# Antibody designs against 3-dehydroquinate dehydratase

The target, bacterial 3-dehydroquinate dehydratase: MEEIHDALRGAAVPLGLDLAFFQSNHEGALIDRLHARDFDVAIVNAGGLTHTSIALRDALSAVQRPFIEVHLSDPARREPFRHVNYLADIALESIVGQGPRGYELALESIARRFGETHG

The starting Fv, with heavy (HC) and light (LC) chains each numbered sequentially: VH: EVQLVQSGAEVKKPGASVKVSCKASGYTFTKDFIHWVRQAPGQGLEWIGGIIPKFNYTKYRQKFQGRVTMTADTSTSTVYMELSSLRSEDTAVYYCARDNPFTTEGYTEMYGGVWGQGTLVTVSS VL: DVQVTQSPSSLSASVGDRVTITCRSSQSLQFLTGITSLSWYLHKPGKAPQLLIYEVSNRASGVPDRFSGSGSGTDFTLTISSLQPEDFATYYCMQDLVLNFTFGQGTKVEIK

The two are predicted to dock like this:
């Protein structure tokens, strides 16, 4: 995970993107991080909270910042209770079933829309 | 059918402002990036900027920073581009457009590459 | 800013000719995933621009297979294998690596 973070950060800098990383097992900590509003765009891998957390959905909706939802595996090919998704309809984009490459795809989409180059 | 329909032609004097509308139909546009591009007589295509309506996020080409404002009304599926302090060189046809298709394994935007019909803005004394 | 430059500025051709237009970017358009954000448009007076090719080589929906794109890195080509009467138009390459749609200056394809 540390190597993926370093690779993404290095790729983002020439495109005018400053990456920050945050992870927590605690729903409230994730919500508090969003409420800080110290980001312009987010890449969100909510794991199981995607299928259960109205609180996380409400926080993402309330901060009014675009985000890309990432799922490393395809929830549609798993248990039926994972077929409910509380985030996809408010996300800018959902990237599903690409493994760790999903983060690179998300970063590329963000750079295309929100990035800058020095010309 | 997916369409972007723009407001009609405008004639303005130097120093005035113009506001062009672009109404989407046939899809939910709130998460789209909607671009504005213009073509002055005898010139090529020039990007002005764009907006993501759901987030009211805007990005403007540096040349237009300070003179252009883009807004959206998601209840009417309409985006607006307002250009102020008009000069004769702002005479152009103004287009709104969706993002181009973006393809990776497992994702292709179905309705990318849709453009409005264009709005002629003429700036003359 | 990323700049893209087309060659030639104009050309004259007959129906049935093979036409090639080149586009060169000031920096590589390839990013993390290997995706290269270069598109080709057709534009006729009084009409909106029409997307022909996206991501170097993908034909947009409804675009005939006589149109093809190729290239990598900084050098890209649009080829029309057998020019048809409706293909006389101005062609633009465009990059959107970082959202700033940057168009080339255009290539006008005229009837000989």
């Amino acid at each position: 995970m540390e190597e993926i973070h370093d690779a993404l950060r290095g790729a983002a800098v020439p495109l005018g993107l400053d990456l920050a990383f945050f992870q927590s097992n605690h729903e409230g900590a994730l919500i508090d991080r969003l409420h800080a509003r110290d980001f312009d765009v987010a890449i969100v891998n909510a794991g199981g909270l995607t299928h259960t957390s109205i609180a996380l959905r409400d926080a993402l909706s309330a901060v009014q910042r675009p985000f890309i939802e990432v799922h490393l595996s395809d929830p549609a090919r798993r248990e039926p209770f994972r077929h409910v998704n509380y985030l996809a309809d408010i996300a800018l984009e959902s990237i599903v079933g690409q493994g760790p490459r999903g983060y690179e795809l998300a970063l590329e989409s963000i750079a295309r829309r929100f990035g800058e180059t020095h010309g | 059918e997916v369409q972007l329909v723009q407001s009609g032609a405008e004639v303005k004097k130097p120093g005035a402002s113009v506001k062009v509308s672009c109404k989407a139909s046939g899809y939910t546009f709130t998460k789209d990036f909607i671009h504005w591009v213009r073509q002055a007589p005898g010139q090529g295509l020039e990007w002005i900027g764009g907006i993501i309506p759901k987030f009211n996020y805007t990005k403007y080409r540096q040349k237009f920073q300070g003179r252009v404002t883009m807004t959206a009304d998601t209840s009417t599926s309409t985006v607006y581009m307002e250009l102020s302090s008009l000069r004769s060189e702002d005479t152009a046809v103004y287009y709104c457009a969706r993002d181009n298709p973006f393809t990776t394994e497992g994702y292709t935007e179905m309705y990318g590459g849709v453009w409005g019909q264009g709005t002629l803005v003429t700036v003359s004394s | 800013d990323v700049q893209v430059t087309q060659s030639p500025s104009s050309l004259s051709a007959s129906v049935g000719d093979r036409v090639t237009i080149t586009c060169r970017s000031s920096q590589s358009l390839q990013f993390l995933t290997g995706i290269t954000s270069l598109s080709w448009y057709l534009h006729k007076p009084g009409k909106a621009p029409q997307l022909l090719i996206y991501e170097v080589s993908n034909r947009a929906s409804g675009v005939p297979d006589r149109f093809s794109g190729s290239g990598s890195g900084t050098d890209f080509t649009l080829t029309i294998s057998s020019l048809q009467p409706e293909d006389f138009a101005t062609y633009y390459c465009m990059q959107d690596l970082v959202l700033n749609f940057t168009f080339g200056q255009g290539t006008k394809v005229e009837i000989k």

All structures and binding outcomes here come from computation, not measurement.

## HC phenylalanine 33 to arginine, LC isoleucine 35 to leucine, LC aspartate 96 to glutamate

Q: Would these replacements hurt how the antibody sticks to the target?

A: Yes, they are predicted to hurt badly. Originally, LC Asp96 forms a salt bridge with target Arg112, while HC Phe33 and LC Ile35 graze target Arg113 and Glu108, respectively. The variant cannot be placed reliably, so repulsion between arginines is only a guess. The start remains the working design.

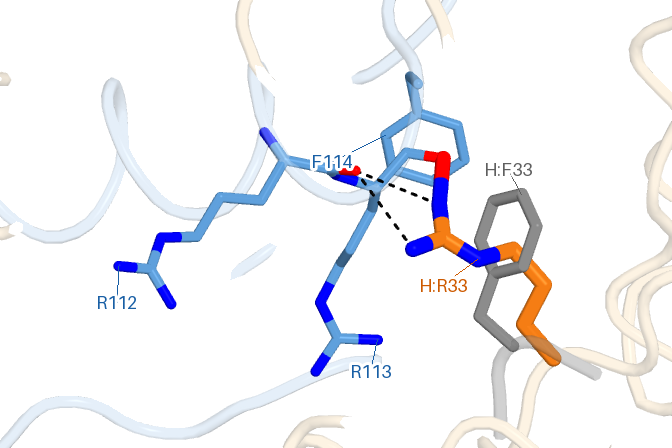
HC phenylalanine 33 to arginine, with the old side chain gray, the new one orange, and target Arg112, Arg113 and Phe114 blue. Dashes in these pictures mark polar contacts in a single prediction; the text follows the consensus of the predictions, so the two can differ.

## LC leucine 99 to valine

Q: Does the valine design still hold onto the target as well?

A: Yes, and it is predicted to hold better, so valine is kept. Like leucine, it makes a backbone hydrogen bond with target Arg112 and rests against Arg113, though it stops packing against Arg112. HC Asp32 takes over from HC Asp99 in pairing with target Arg113, suggesting that the shorter side chain lets the interface resettle.

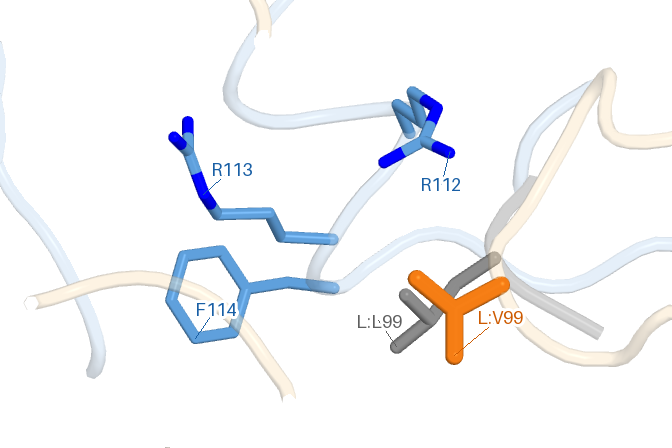
LC leucine 99 to valine, beside target Arg112, Arg113 and Phe114.

## HC phenylalanine 102 to leucine, LC aspartate 96 to serine

Q: Is this variant better, worse or the same as the working design?

A: Worse, by prediction, and neither replacement stays. HC Phe102 lies against target Ser109 and Arg112, whereas leucine meets Glu93 and Ile95. LC Ser96 only brushes target Arg112. Losing the aspartate's salt bridge there plausibly costs something, though the two effects cannot be separated.

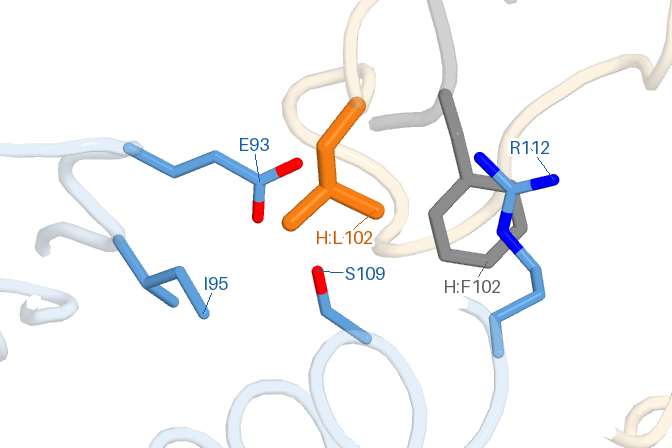
HC phenylalanine 102 to leucine, with target Glu93, Ile95, Ser109 and Arg112.

## HC isoleucine 52 to tryptophan, HC glycine 106 to tryptophan

Q: Do two tryptophans make the antibody bind better?

A: No, predicted binding is far worse, and both are dropped. HC Ile52 sits against target Phe114, and HC Gly106 has no lasting contact. No dependable complex emerges with the large rings, which may crowd the interface or distort a loop.

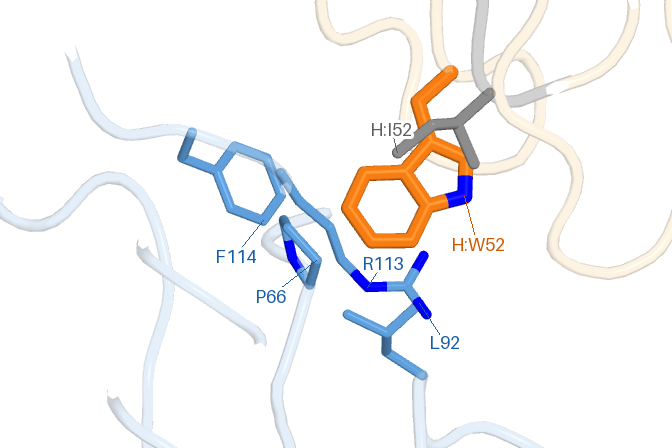
HC isoleucine 52 to tryptophan, near target Pro66, Leu92, Arg113 and Phe114.

## HC phenylalanine 102 to arginine, LC asparagine 100 to proline

Q: Would this pair weaken the antibody's grip?

A: No, it should actually help, and both join the working design. HC Arg102 trades packing against target Ser109 and Arg112 for a salt bridge with Glu93, on a strand. LC Pro100 skims target Thr117, where asparagine has no stable partner. The charge pairing is an appealing explanation, but proline may also help by stiffening its loop.

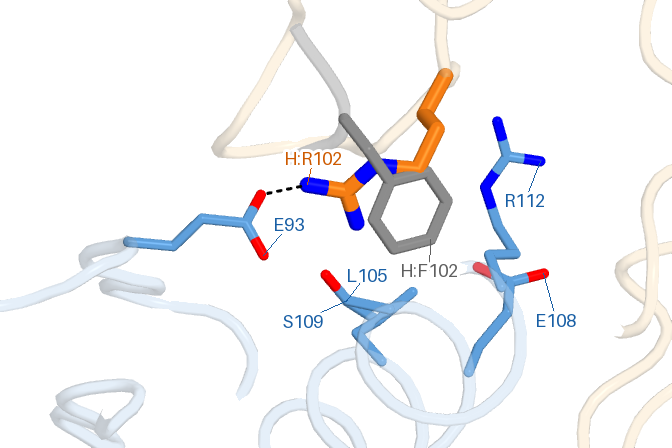
HC phenylalanine 102 to arginine, with the old binder overlaid on the new pose near target Glu93, Ser109 and Arg112.

## LC valine 98 to glutamate

Q: Does the glutamate design hold on as well as before?

A: No, it is expected to hold far less well, so valine stays. LC Val98 nestles against target Leu15, Gly115 and Thr117. The variant yields no trustworthy structure, perhaps because burying a charge among these uncharged neighbours is costly.

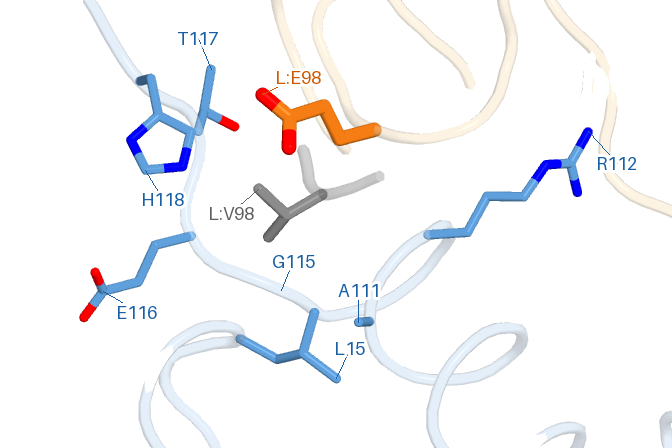
LC valine 98 to glutamate, with target Leu15, Gly115, Glu116 and Thr117.

## LC phenylalanine 101 to tryptophan

Q: Is binding better, worse or the same with tryptophan here?

A: Better, as computed, and it is carried forward. Both rings lean on target Arg112, but tryptophan also hydrogen-bonds to that residue's backbone. Its ring NH, a donor that phenylalanine lacks, probably explains the gain.

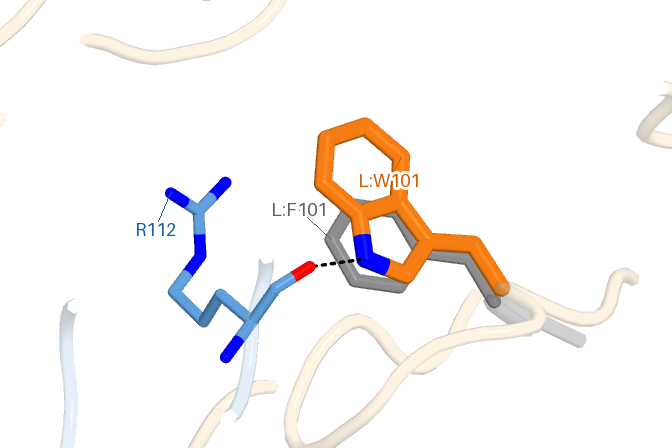
LC phenylalanine 101 to tryptophan, beside target Arg112.

## HC arginine 102 to proline, LC tryptophan 101 to tyrosine

Q: Do these replacements improve binding?

A: No, modelled binding falls, and neither is kept. In the working design, HC Arg102 now pairs with target Glu108; proline gives up that salt bridge and simply touches Glu93. LC Tyr101 preserves both of tryptophan's interactions with target Arg112, making proline the likelier cause.

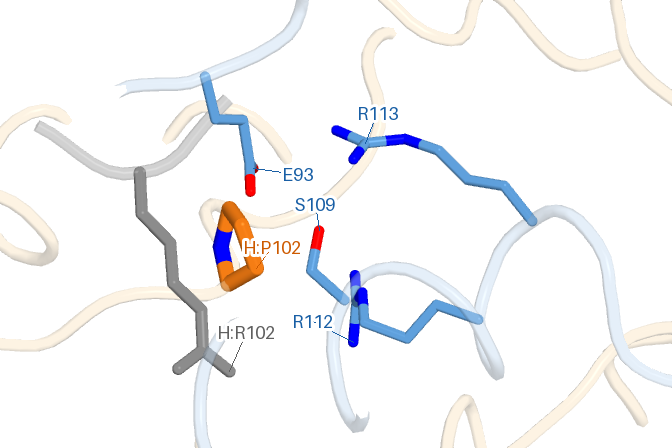
HC arginine 102 to proline, with the old binder overlaid on the new pose near target Glu93, Ser109 and Arg112.

## HC arginine 102 to phenylalanine

Q: Would restoring phenylalanine alone hurt binding?

A: Yes, it is predicted to hurt, so arginine remains. The ring contacts target Glu93 and Ser109 but cannot replace the salt bridge to Glu108. This single replacement isolates arginine's benefit and suggests that a site between two glutamates favors positive charge.

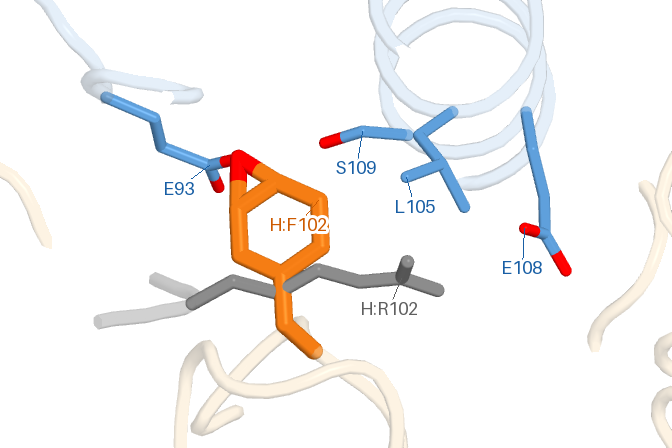
HC arginine 102 to phenylalanine, among target Glu93, Leu105, Glu108 and Ser109.

## HC phenylalanine 33 to tryptophan, HC tyrosine 107 to leucine

Q: Does this design keep its hold on the target?

A: No, its predicted hold is much weaker, and it is set aside. HC Trp33 still meets target Arg113, but HC Leu107 loses tyrosine's packing against target Ile95 and Leu105. HC Tyr57 also lets go of target Arg113. Either lost hydrophobic contact or added bulk could be responsible.

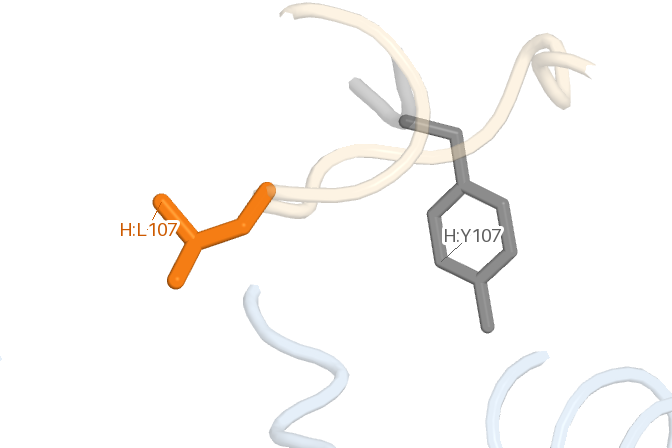
HC tyrosine 107 to leucine, with the old binder overlaid on the new pose and no target residue close enough to draw.

## LC phenylalanine 31 to lysine

Q: Is lysine better, worse or the same for binding?

A: Far worse in the prediction, so phenylalanine stays. Its ring spans target Ala11, Leu15, Leu107 and Glu108, while lysine keeps only Glu108. Neighbouring LC Leu32 gains contacts with that glutamate, but these apparently cannot make up for leaving the hydrophobic patch.

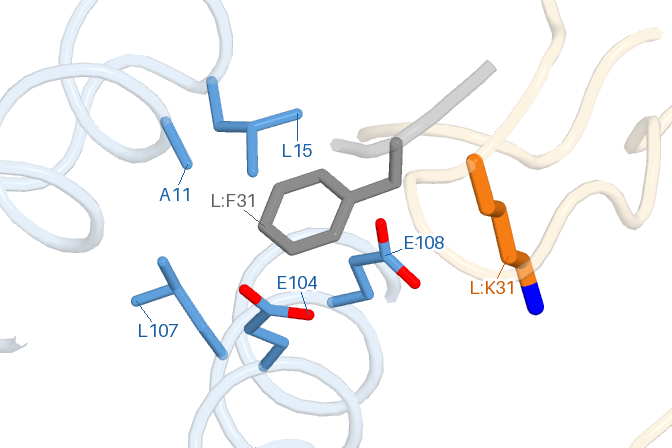
LC phenylalanine 31 to lysine, with target Ala11, Leu15, Leu107 and Glu108.

## HC phenylalanine 33 to histidine

Q: Does histidine make the antibody bind better?

A: No, it is expected to bind worse and is not adopted. Either ring rests on target Arg113, so that contact does not explain the result. The cost may be indirect: HC Tyr57 and HC Lys59 lose their hydrogen bonds to the target backbone at Arg113 and Gly115, respectively.

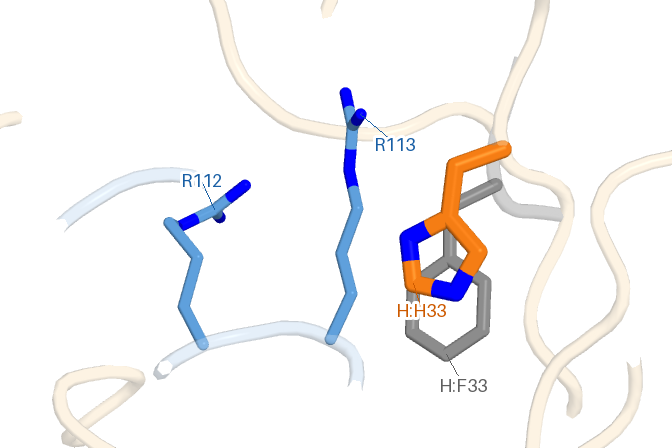
HC phenylalanine 33 to histidine, beside target Arg112 and Arg113.

## LC phenylalanine 31 to alanine, LC tryptophan 101 to glutamine

Q: Would these replacements hurt how the antibody sticks?

A: Yes, the predicted loss is large, and both rings are retained. LC Ala31 reaches target Glu108 but not Ala11, Leu15 or Leu107. LC Gln101 keeps neither the packing nor the hydrogen bond with target Arg112. Both losses probably matter, in unknown proportions.

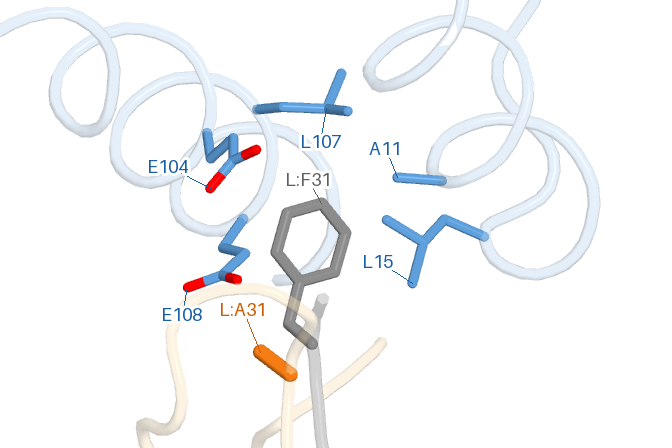
LC phenylalanine 31 to alanine, with target Ala11, Leu15, Leu107 and Glu108.

## LC isoleucine 35 to serine, LC serine 37 to histidine, LC valine 99 to leucine

Q: Does this variant hold on as well as before?

A: Yes, and even better as modelled, so it becomes the working design. LC Ser35 retreats from isoleucine's packing against target Glu108. LC His37, where serine only grazes that glutamate, hydrogen-bonds to it and packs against both it and target Arg112. LC Leu99 stays on target Arg113 and adds backbone hydrogen bonds with Gly115 and Thr117, although HC Tyr57 and HC Lys59 lose their bonds to the target backbone.

Valine outranks leucine in the earlier single replacement, so leucine may depend on its new surroundings or simply be carried by the other two changes.

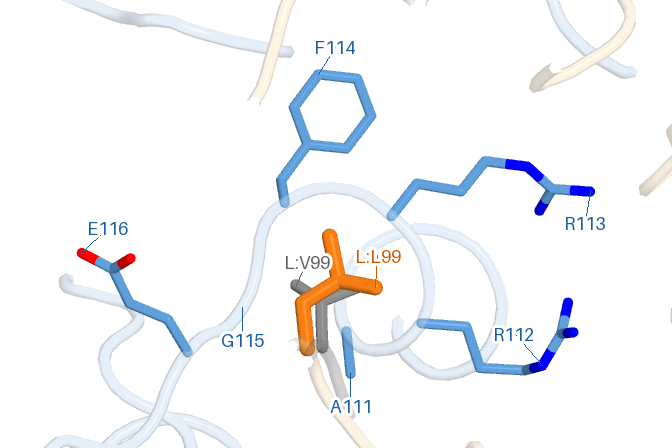
LC valine 99 to leucine, along target Ala111 through Glu116.

## HC aspartate 99 to isoleucine, HC asparagine 100 to arginine, LC phenylalanine 31 to valine

Q: Is this combination better, worse or the same as the working design?

A: Much worse, by prediction, and it is discarded. Beforehand, HC Asp99 bridges target Arg112 and Arg113, the HC Asn100 backbone bonds to Arg113, and LC Phe31 covers the hydrophobic patch. The new arrangement is uncertain, but turning a negative stretch positive beside two arginines likely causes repulsion.

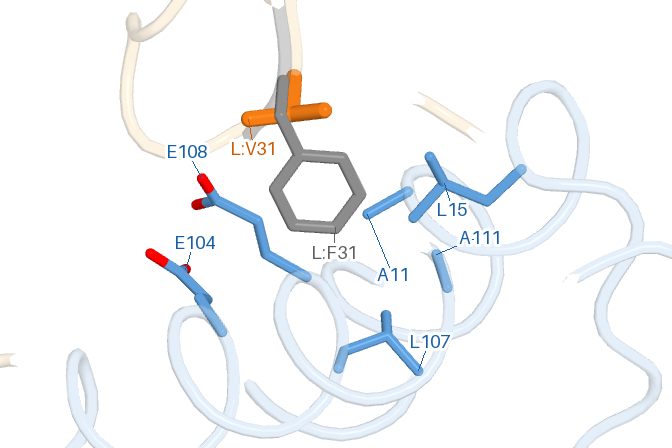
LC phenylalanine 31 to valine, near target Ala11, Leu15, Leu107 and Glu108.

## HC lysine 59 to leucine, HC arginine 102 to tyrosine, LC phenylalanine 31 to glycine

Q: Does this trio strengthen binding?

A: No, computed binding drops sharply, and the working design stands. In it, HC Lys59 pairs with target Glu116, and HC Arg102 with target Glu93 and Glu108. The variant lacks both charges and the ring at LC 31. It has no reliable placement, and any of these losses could contribute.

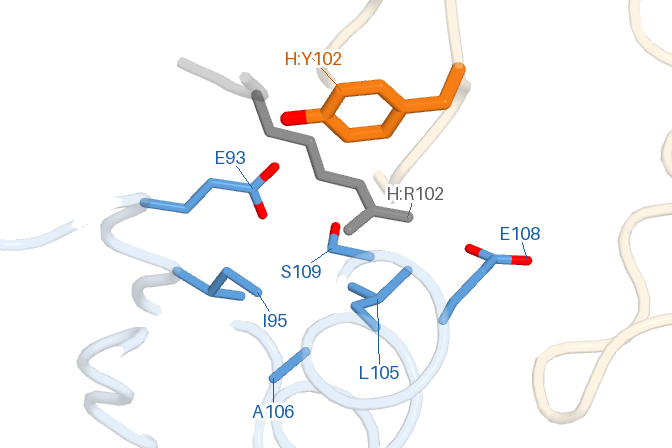
HC arginine 102 to tyrosine, with the variant overlaid on the earlier pose near target Glu93, Leu105, Glu108 and Ser109.

## HC lysine 54 to aspartate, HC tyrosine 57 to tryptophan, HC aspartate 99 to tyrosine

Q: Would these replacements hurt binding?

A: Yes, severely according to the prediction, so none is kept. HC Asp54 loses lysine's contact with target Ile90, while HC Trp57 stays against target Phe114. HC Tyr99 merely brushes target Arg112. Losing the salt bridges to target Arg112 and Arg113 is a plausible cause, though not an isolated one.

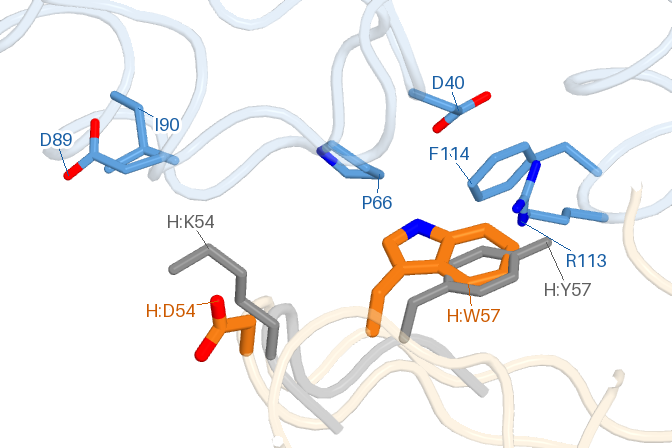
HC tyrosine 57 to tryptophan and HC lysine 54 to aspartate, with target Asp89, Ile90, Arg113 and Phe114.

## The resulting design and what the target favors

The best design overall: VH: EVQLVQSGAEVKKPGASVKVSCKASGYTFTKDFIHWVRQAPGQGLEWIGGIIPKFNYTKYRQKFQGRVTMTADTSTSTVYMELSSLRSEDTAVYYCARDNPRTTEGYTEMYGGVWGQGTLVTVSS VL: DVQVTQSPSSLSASVGDRVTITCRSSQSLQFLTGSTHLSWYLHKPGKAPQLLIYEVSNRASGVPDRFSGSGSGTDFTLTISSLQPEDFATYYCMQDLVLPWTFGQGTKVEIK

It is predicted to bind far better than the start. It carries HC phenylalanine 102 to arginine and, on the LC, isoleucine 35 to serine, serine 37 to histidine, asparagine 100 to proline and phenylalanine 101 to tryptophan. LC 99 is leucine again.

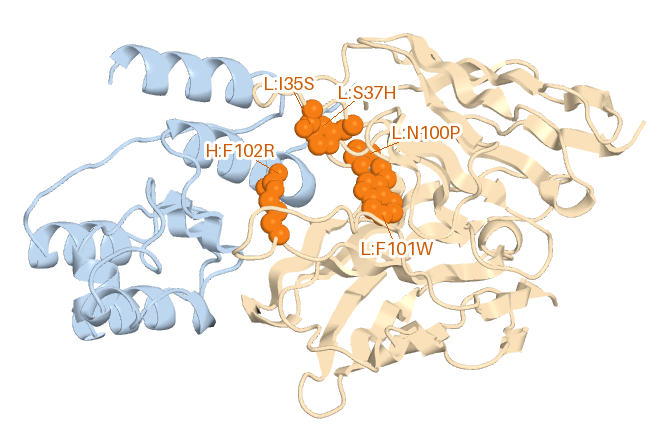
The final complex, with the target pale blue, the binder pale orange and side chains that differ from the start as orange spheres.

The predictions favor matching the target's charges locally. Aspartates at HC 99 and LC 96 face target Arg112, the former also reaching Arg113. Arginine at HC 102 spans target Glu93 and Glu108, with LC His37 also bonding to Glu108.

They also favor hydrophobic cover around those pairs: phenylalanine at LC 31 over target Ala11, Leu15 and Leu107, valine at LC 98 beside target Leu15, and phenylalanine at HC 33 against target Arg113. HC Ile52 and HC Tyr57 meet target Phe114, while the LC 99 backbone holds the loop that follows. Tryptophan is preferred to phenylalanine at LC 101, although its bond to target Arg112 is not among the final modelled contacts.

Single replacements argue against lysine at LC 31, glutamate at LC 98, histidine at HC 33 and phenylalanine at HC 102. With less certainty, the combined designs argue against shrinking LC Phe31 or HC Tyr107, adding bulk at HC 52 and HC 106, or giving up either aspartate facing target Arg112.